# Reviewing a minibinder against an NC10 peptidase A2 domain

This site asks a small protein to do several kinds of chemistry at once: satisfy exposed backbone hydrogen-bonding groups, cover scattered hydrophobic patches and accommodate the charged side chains between them. The target is a peptidase A2 domain-containing protein from unclassified candidate division NC10, and the sequence shown may be one domain of it. The starting design was a 67-residue minibinder that met it with a short strand and two helices.

Target: MGTFSVAVTVAHPTEPGSTARLELLVDTGATISFVPADVLANLGIEPRWAEREFETASGAVIRRRVGVASLAVDGHETITPVVFGEPGDAKVLGAVALDSLGLVVDPIARRLIPRRFLALREFLTLR

Starting design: QRRRRLYQFRASEEDFEDMVELLAELYDVPYRRRNADADEEEYRRRRRQRRRYLRSIFERLLQEAQQ

Backbone model:
Amino acid sequence: MGTFSVAVTVAHPTEPGSTARLELLVDTGATISFVPADVLANLGIEPRWAEREFETASGAVIRRRVGVASLAVDGHETITPVVFGEPGDAKVLGAVALDSLGLVVDPIARRLIPRRFLALREFLTLR
Amino acid sequence: QRRRRLYQFRASEEDFEDMVELLAELYDVPYRRRNADADEEEYRRRRRQRRRYLRSIFERLLQEAQQ
């Protein structure tokens, strides 16, 4: 089962205005979503915390700043922490954001579906 | 086989609490803008529910990171 990306609309968490649309890799193994720092800065989003540590898949530890953004996917929207990604970082829609959006991965269809639809889908397929 | 983890946050529990409080506050800003006349008890209930939900997410993720 491979990974997949989704289109995500990023905006300032509280101020209406400009948005940015980009593709983020869906990965529940990433705790917090990674968005390019220049995208966040262009939206007026500033870090809210000092650098925090993240462990990569190789076991290396990186340090990045963290802020808050509005993320929208397929008509679902949430306000969630985002990492200010540096060049070379993956662009990722992570576990906190997915849970806050109420979305889960459908590995067969390779897309995001509402969490309650997973239970309903199982019910309908068992009929 | 070992589960793939692209970027695991090495957070303390205090870090998660700080994030929960800020997110709960910010989440209500658009709602208050749309519902300025809403009952203050409704805002407090929404905030409590949002905090509880966010905390449950972070607690689960912290437990998974320790496995």

Nothing was measured in a lab; every structure and every effect was computed. All mutations were in the binder, and each mutant was made from and compared with the baseline, the best design up to that point. A mutant was discarded unless it became the new baseline.

## 1. D15P and F58E

The D15P/F58E mutant was expected to be a much weaker binder, and could not be placed reliably on the target. Binder D15, in the first helix, had formed a salt bridge with target R52, while F58, in the second, had rested against target V96. Proline removes that charge and can disrupt a helix, and glutamate suits a hydrophobic contact poorly, so either could have been responsible.

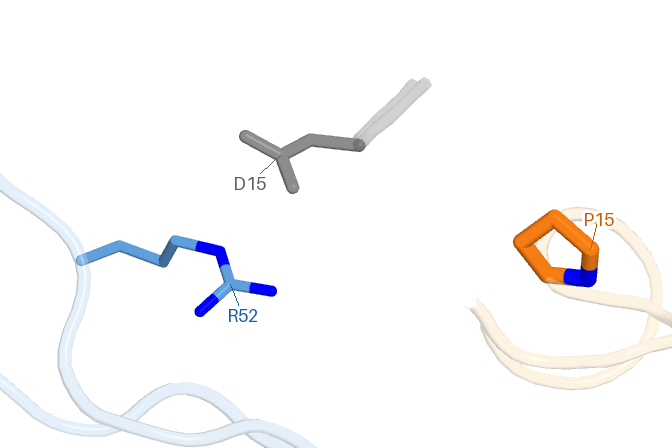
D15P near target R52, with the mutant overlaid on the earlier design's pose, the old side chain gray, the new one orange and target residues blue. Here and below, any dashes link polar atoms that lie close in one sampled model; the text counts only contacts that most of the models share.

## 2. D15P and F58L

Pairing D15P with F58L greatly reduced predicted binding, again leaving the binder's position uncertain. Leucine kept the side chain facing target V96 hydrophobic, but this did not rescue the design. The shared proline was a suspect, although losing the aromatic ring could also have mattered.

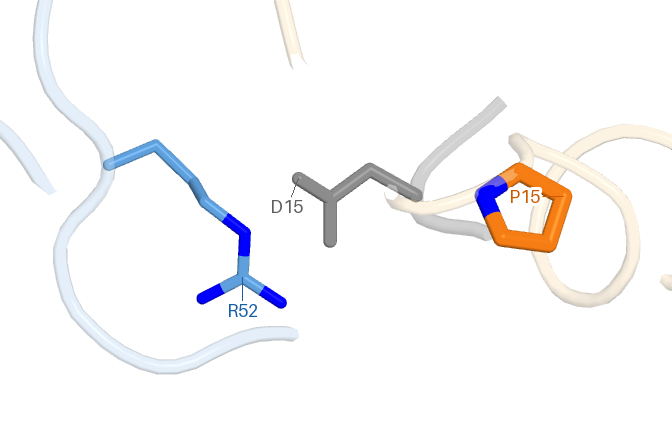
D15P beside target R52, with the mutant overlaid on the earlier design's pose.

## 3. R5E, F9H and D15Q

With R5E, F9H and D15Q, predicted binding was reduced and no dependable arrangement emerged. Binder F9, on the strand, had nestled among target T31, I32, R52 and F54, a partly hydrophobic site that polar histidine may fill less well. Glutamine also gave up the salt bridge to target R52, and R5E reversed a charge in the binder's leading loop.

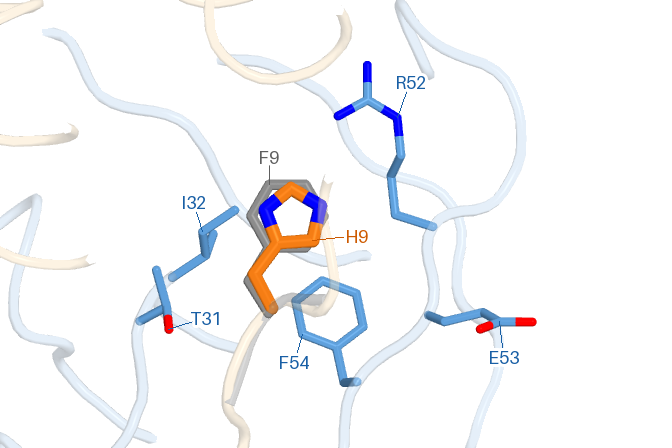
F9H with target T31, I32, R52, E53 and F54.

## 4. R5I and Y53N

R5I with Y53N gave a mutant expected to bind far more weakly, with no trustworthy placement. Binder R5 had bonded to target A57 through the backbone, which isoleucine could in principle also do. Binder Y53, in the second helix, had hydrogen-bonded to the backbone of target D99, perhaps beyond the reach of the shorter asparagine.

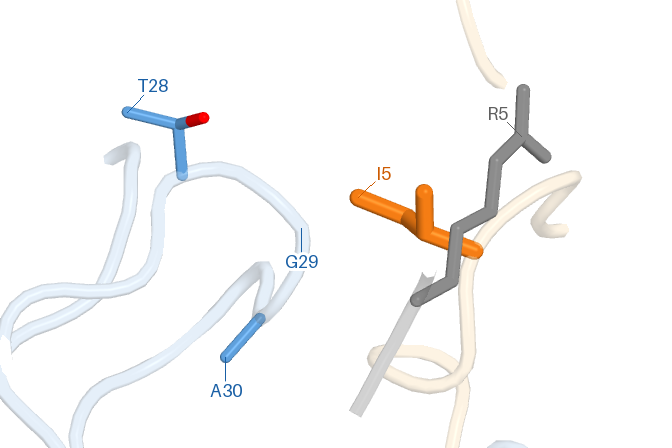
R5I near target T28, G29 and A30, with the mutant overlaid on the earlier design's pose.

## 5. D18S and F58L

Predicted binding fell for D18S plus F58L, and the complex was poorly defined. Binder D18, in the first helix, had only grazed target W49, so it had little contact to lose. That pointed tentatively to F58L, which put a smaller side chain opposite target V96.

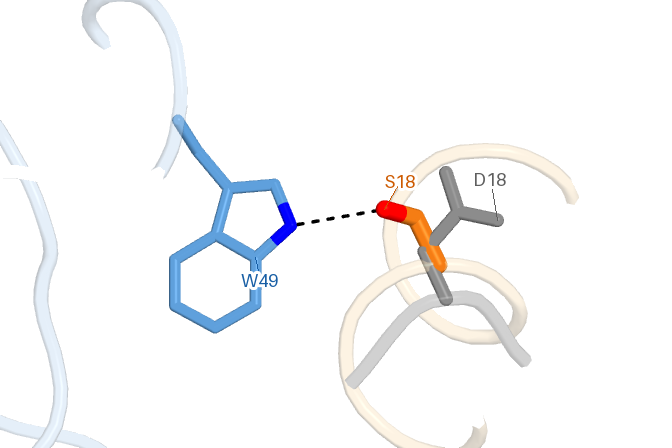
D18S next to target W49.

## 6. L26I and R33Q

The mutant carrying L26I and R33Q was expected to be a weaker binder, and its docking was uncertain. In the first helix, binder L26 had lain against target T14 and V68, and R33 had hydrogen-bonded to the backbone of that same threonine. Isoleucine branches closer to the backbone and glutamine is shorter than arginine, so both contacts may have suffered.

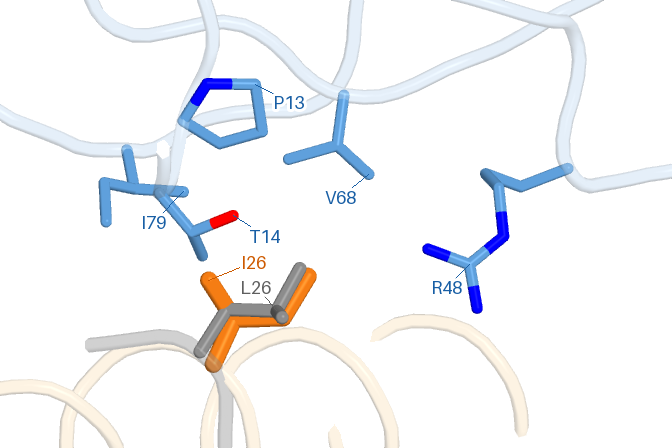
L26I with target P13, T14, R48, V68 and I79.

## 7. L23M, L26Y and L54F

Together, L23M, L26Y and L54F lowered predicted binding and left no convincing bound structure. Binder L23 had fitted against target V68, I79, T80 and P81, with L26 alongside, whereas L54 had only brushed target S100. Longer or bulkier replacements may have crowded the interface, though the individual effects could not be separated.

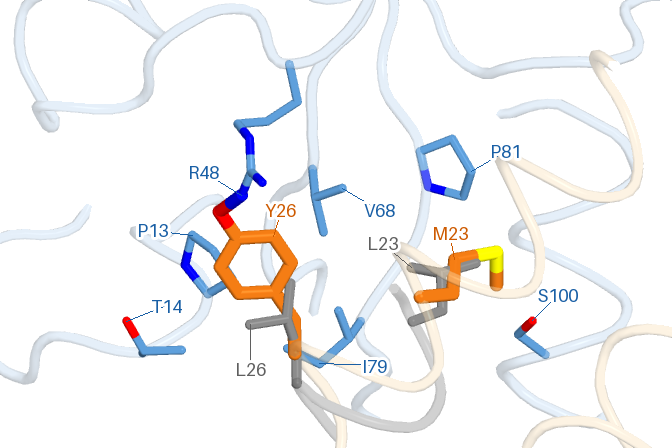
L26Y and L23M with target residues including T14, V68, I79 and P81.

## 8. Q8V and M19A

Q8V combined with M19A reduced predicted binding, without a reliable placement. Binder Q8 had paired with target E55 through the backbone, an interaction open to valine too. Binder M19 had spanned target I32, W49 and P81 from the first helix, so cutting it back to alanine seemed the likelier cost.

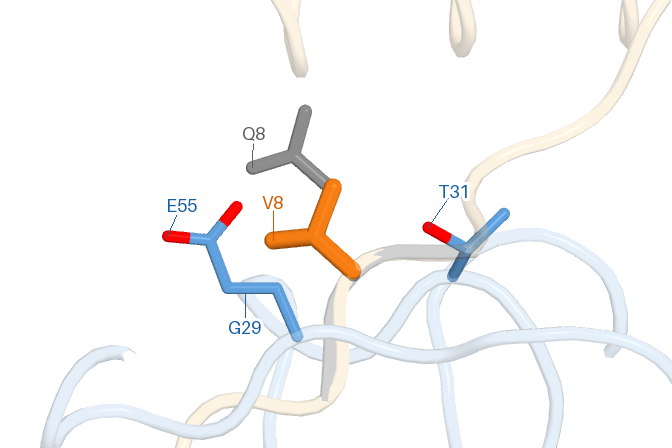
Q8V near target G29, T31 and E55.

## 9. Q8A and D18S

With Q8A and D18S, predicted binding was improved, and this mutant became the baseline. Binder A8 kept the backbone bond to target E55, and S18 hydrogen-bonded to target W49, which aspartate had only skimmed. Elsewhere, binder Y53 lost its bond to the backbone of target D99. The serine's new bond was a possible source of the gain, but neither mutation was tested alone.

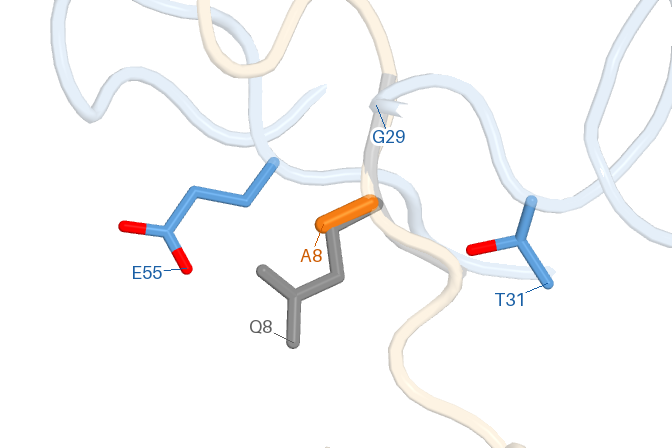
Q8A near target G29, T31 and E55.

## 10. L6H and I57L

Adding L6H and I57L produced a mutant expected to be a stronger binder, which took over as the baseline. In the leading loop, binder H6 kept leucine's contact with target D27 and added a hydrogen bond to it, along with backbone bonds to target G29 and A30. Histidine plausibly suited that acidic neighbor better.

In the second helix, binder L57 reached target V96 as well as D99, and Y53 now hydrogen-bonded to target D99 and S100. These gains came despite binder M19 leaving target P81 and binder R33 losing a salt bridge to target E15.

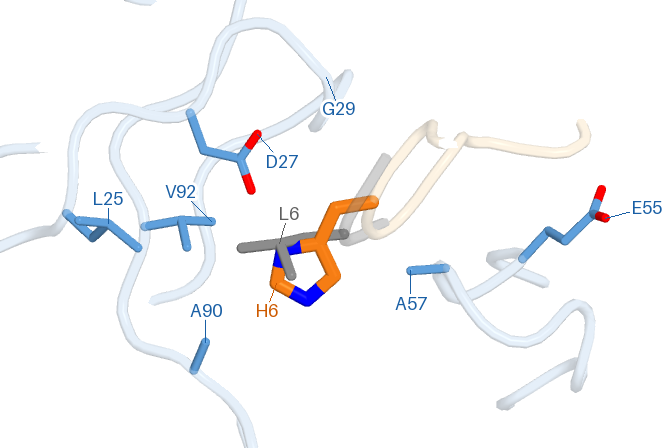
L6H with target residues including D27, G29 and A57.

## 11. H6R and D15P

H6R with D15P was expected to be a weaker binder. Binder R6 retained the backbone bonds and formed a salt bridge with target D27, but P15 had no lasting target contact in place of the bridge to target R52. Binder E13 also came close to the like-charged target E53. The lost bridge and added repulsion may have outweighed anything arginine offered.

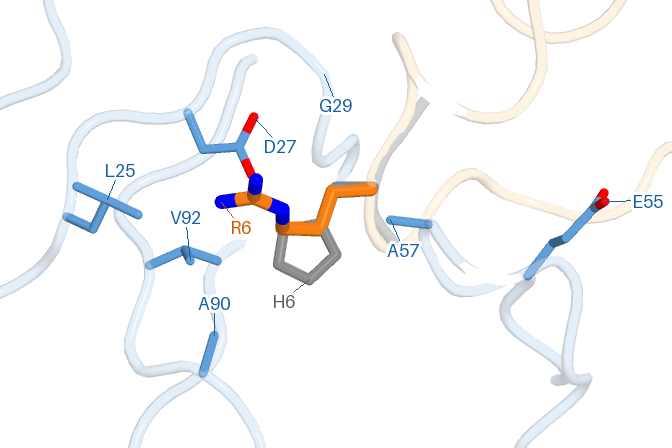
H6R with target residues including D27, G29 and A57.

## 12. R5E, L23A and L26R

The combination of R5E, L23A and L26R sharply reduced predicted binding, and the binder could no longer be located with confidence. Binder R5 had made only glancing contacts, but L23 and L26 had covered the patch around target V68. Shrinking one leucine and replacing the other with a charged residue probably undermined that hydrophobic contact.

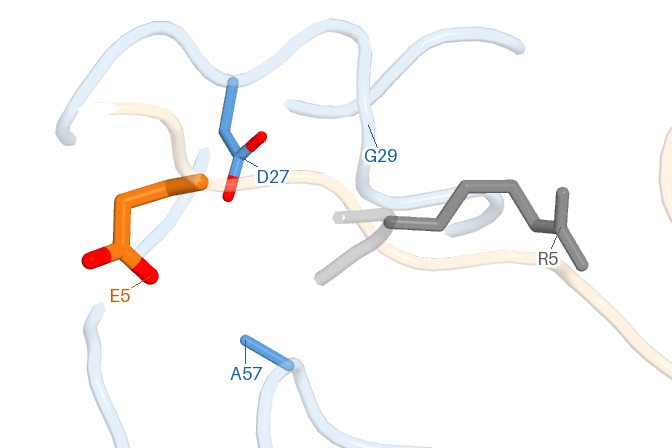
R5E near target D27, G29 and A57, with the mutant overlaid on the earlier design's pose.

## 13. Y7I, Y27T and P30V

Y7I, Y27T and P30V improved predicted binding, and all three entered the baseline. On the strand, binder I7 gave up tyrosine's contacts with target E55, T56, I62 and A90. It kept those with target A30, T31 and F34, and added contact with target F54 and a backbone bond to target G29. Binder R5 also settled against target L25 and D27.

In the first helix, binder V30 lay against target T14 and I79, where proline had scarcely met target P13. Binder T27, like the tyrosine before it, only brushed target I79. Isoleucine's affinity for strand geometry and the removal of a helical proline could both have helped.

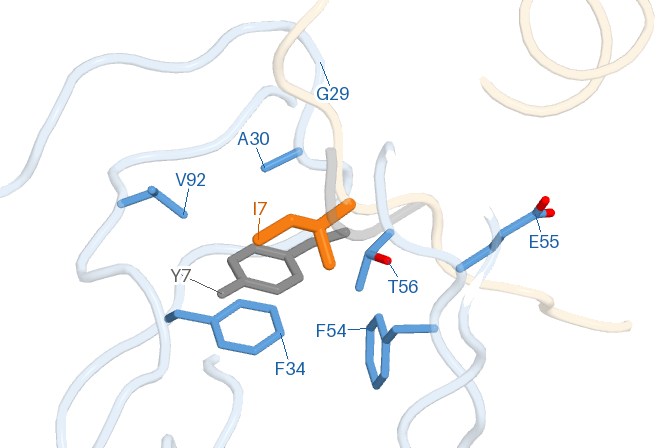
Y7I with target residues including G29, A30, F34 and F54.

## 14. V30I and F58W

Predicted binding dropped steeply with V30I and F58W. Binder I30 kept target I79 but lost T14, while W58 extended beyond target V96 to I32 and P81. Elsewhere, binder V29 parted from target T14, and binder R5 from target L25 and D27. The larger side chains may have shifted the binder, so tryptophan's wider reach did not mean a better fit.

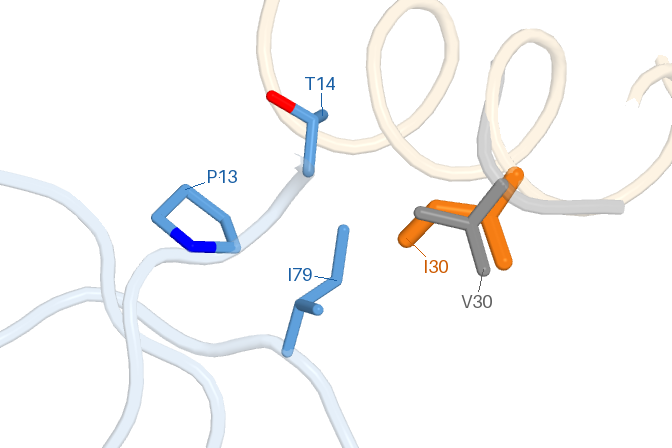
V30I with target P13, T14 and I79.

## 15. R5M, I7Q and R34Q

The R5M/I7Q/R34Q mutant was expected to be a weaker binder. Binder M5 touched target G29 instead of L25 and D27. Binder Q7 kept target F34 but lost A30 and F54, and its backbone bonding moved from target G29 and T31 to E55. In the first helix, Q34 lost arginine's salt bridge to target E77. Both hydrophobic contact and charge pairing were sacrificed, and either might explain the decline.

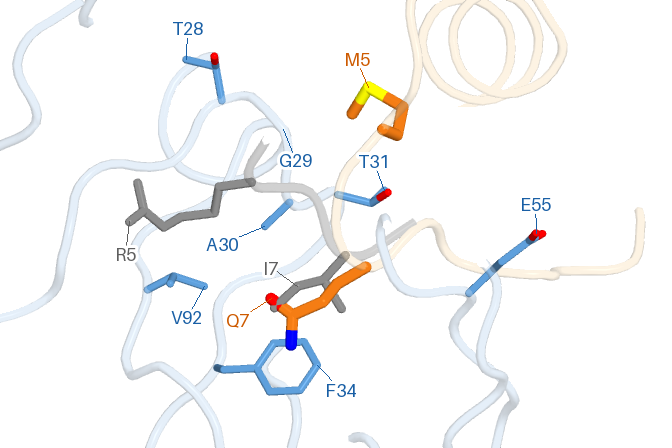
I7Q and R5M with target residues including G29, A30, T31, F34 and E55.

## 16. R4H and L23V

R4H plus L23V lowered predicted binding. Binder R4 had been only a marginal neighbor of target A57, and histidine made no consistent contact. The shorter V23 still met target V68 and P81 but fell short of I79 and T80, while binder Y53 lost its hydrogen bonds to target S100. Poorer filling at position 23 seemed the more likely cause.

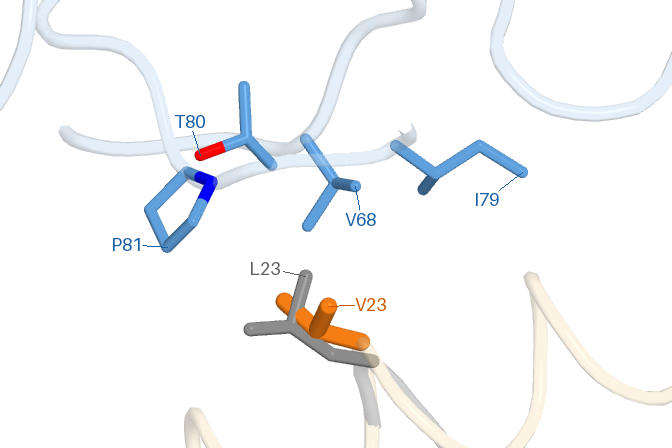
L23V with target V68, I79, T80 and P81.

## 17. R4H and F58L

R4H and F58L yielded a mutant expected to be a much weaker binder. Binder H4 again made no lasting contact, L58 still touched target V96, and Y53 lost a hydrogen bond to target S100. These modest changes did not account for so large a fall. Every mutant containing F58L had fared worse, however, hinting that phenylalanine's shape mattered.

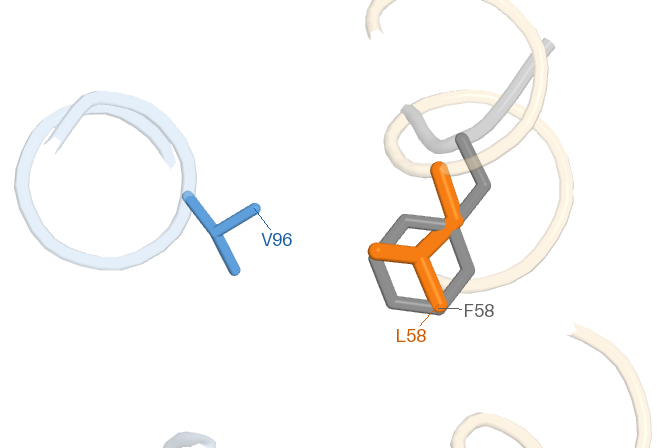
F58L beside target V96.

## 18. L23V and V29I

For L23V with V29I, predicted binding was reduced. Binder V23 again missed target I79, though it kept T80, and I29 only grazed target T14, where valine had sat snugly. Binder Y53 once more lost its bonds to target S100. The same losses in both L23V mutants suggested that leucine's reach helped seat the binder.

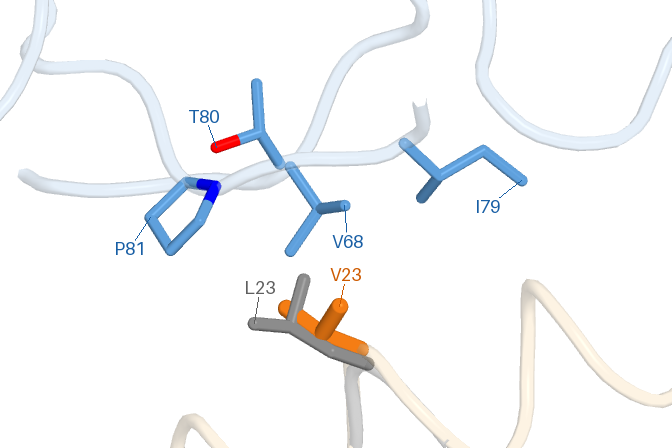
L23V with target V68, I79, T80 and P81.

## 19. A8R and S18D

A8R with S18D left predicted binding essentially unchanged, so the baseline was retained. Binder R8 made the same backbone bond to target E55 as alanine, while D18 gave up the hydrogen bond to target W49. That bond therefore appeared dispensable, unless arginine compensated in a way the contacts did not reveal.

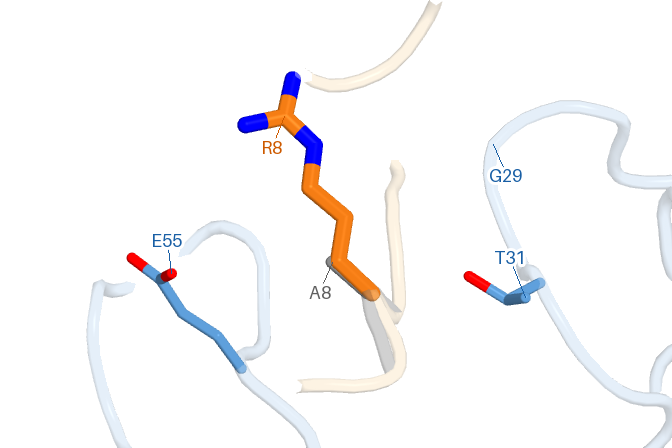
A8R near target G29, T31 and E55.

## What the predictions favored

The best design was mutant 13, which carried L6H, Y7I, Q8A, D18S, Y27T, P30V and I57L. It had a confidently modelled interface and was expected to be a far stronger binder than the start.

Final design: QRRRRHIAFRASEEDFESMVELLAELTDVVYRRRNADADEEEYRRRRRQRRRYLRSLFERLLQEAQQ

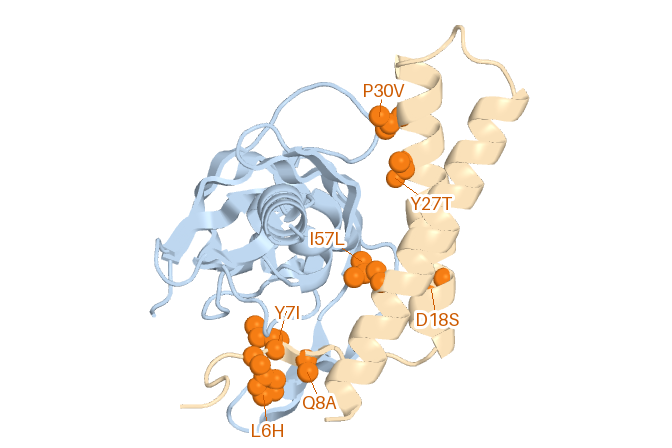
The whole final complex, with the target pale blue, the binder pale orange and side chains that differ from the start as orange spheres.

Because mutations always came in groups, each preference is an inference. The predictions favored a binder strand and flanking loops whose backbone paired with target G29, T31, E53, E55 and A57. Hydrophobic binder I7 and F9 covered target F34, F54 and I32, while position 8 accepted small or long side chains. Histidine was favored at binder position 6, although in the final model it contacted target G29 and A57 rather than D27.

Along the first helix, the predictions favored closely fitted hydrophobic residues: binder M19 against target W49, L22, L23 and L26 around target V68, and V29 and V30 against target T14. On the second, binder L57 and F58 covered target V96, and Y53 hydrogen-bonded to target D99 and S100. Complementary charges completed the interface, with binder R10, D15, R34 and R60 opposite target E53, R52, E77 and D99, respectively.

The changes to avoid, on these predictions, were proline at binder position 15, polar replacements at 7 and 9, shorter side chains at 19 and 23, and extra bulk or charge at 26. Keeping phenylalanine at 58 was also favored, since every mutant with a smaller, larger or charged replacement was expected to bind more weakly.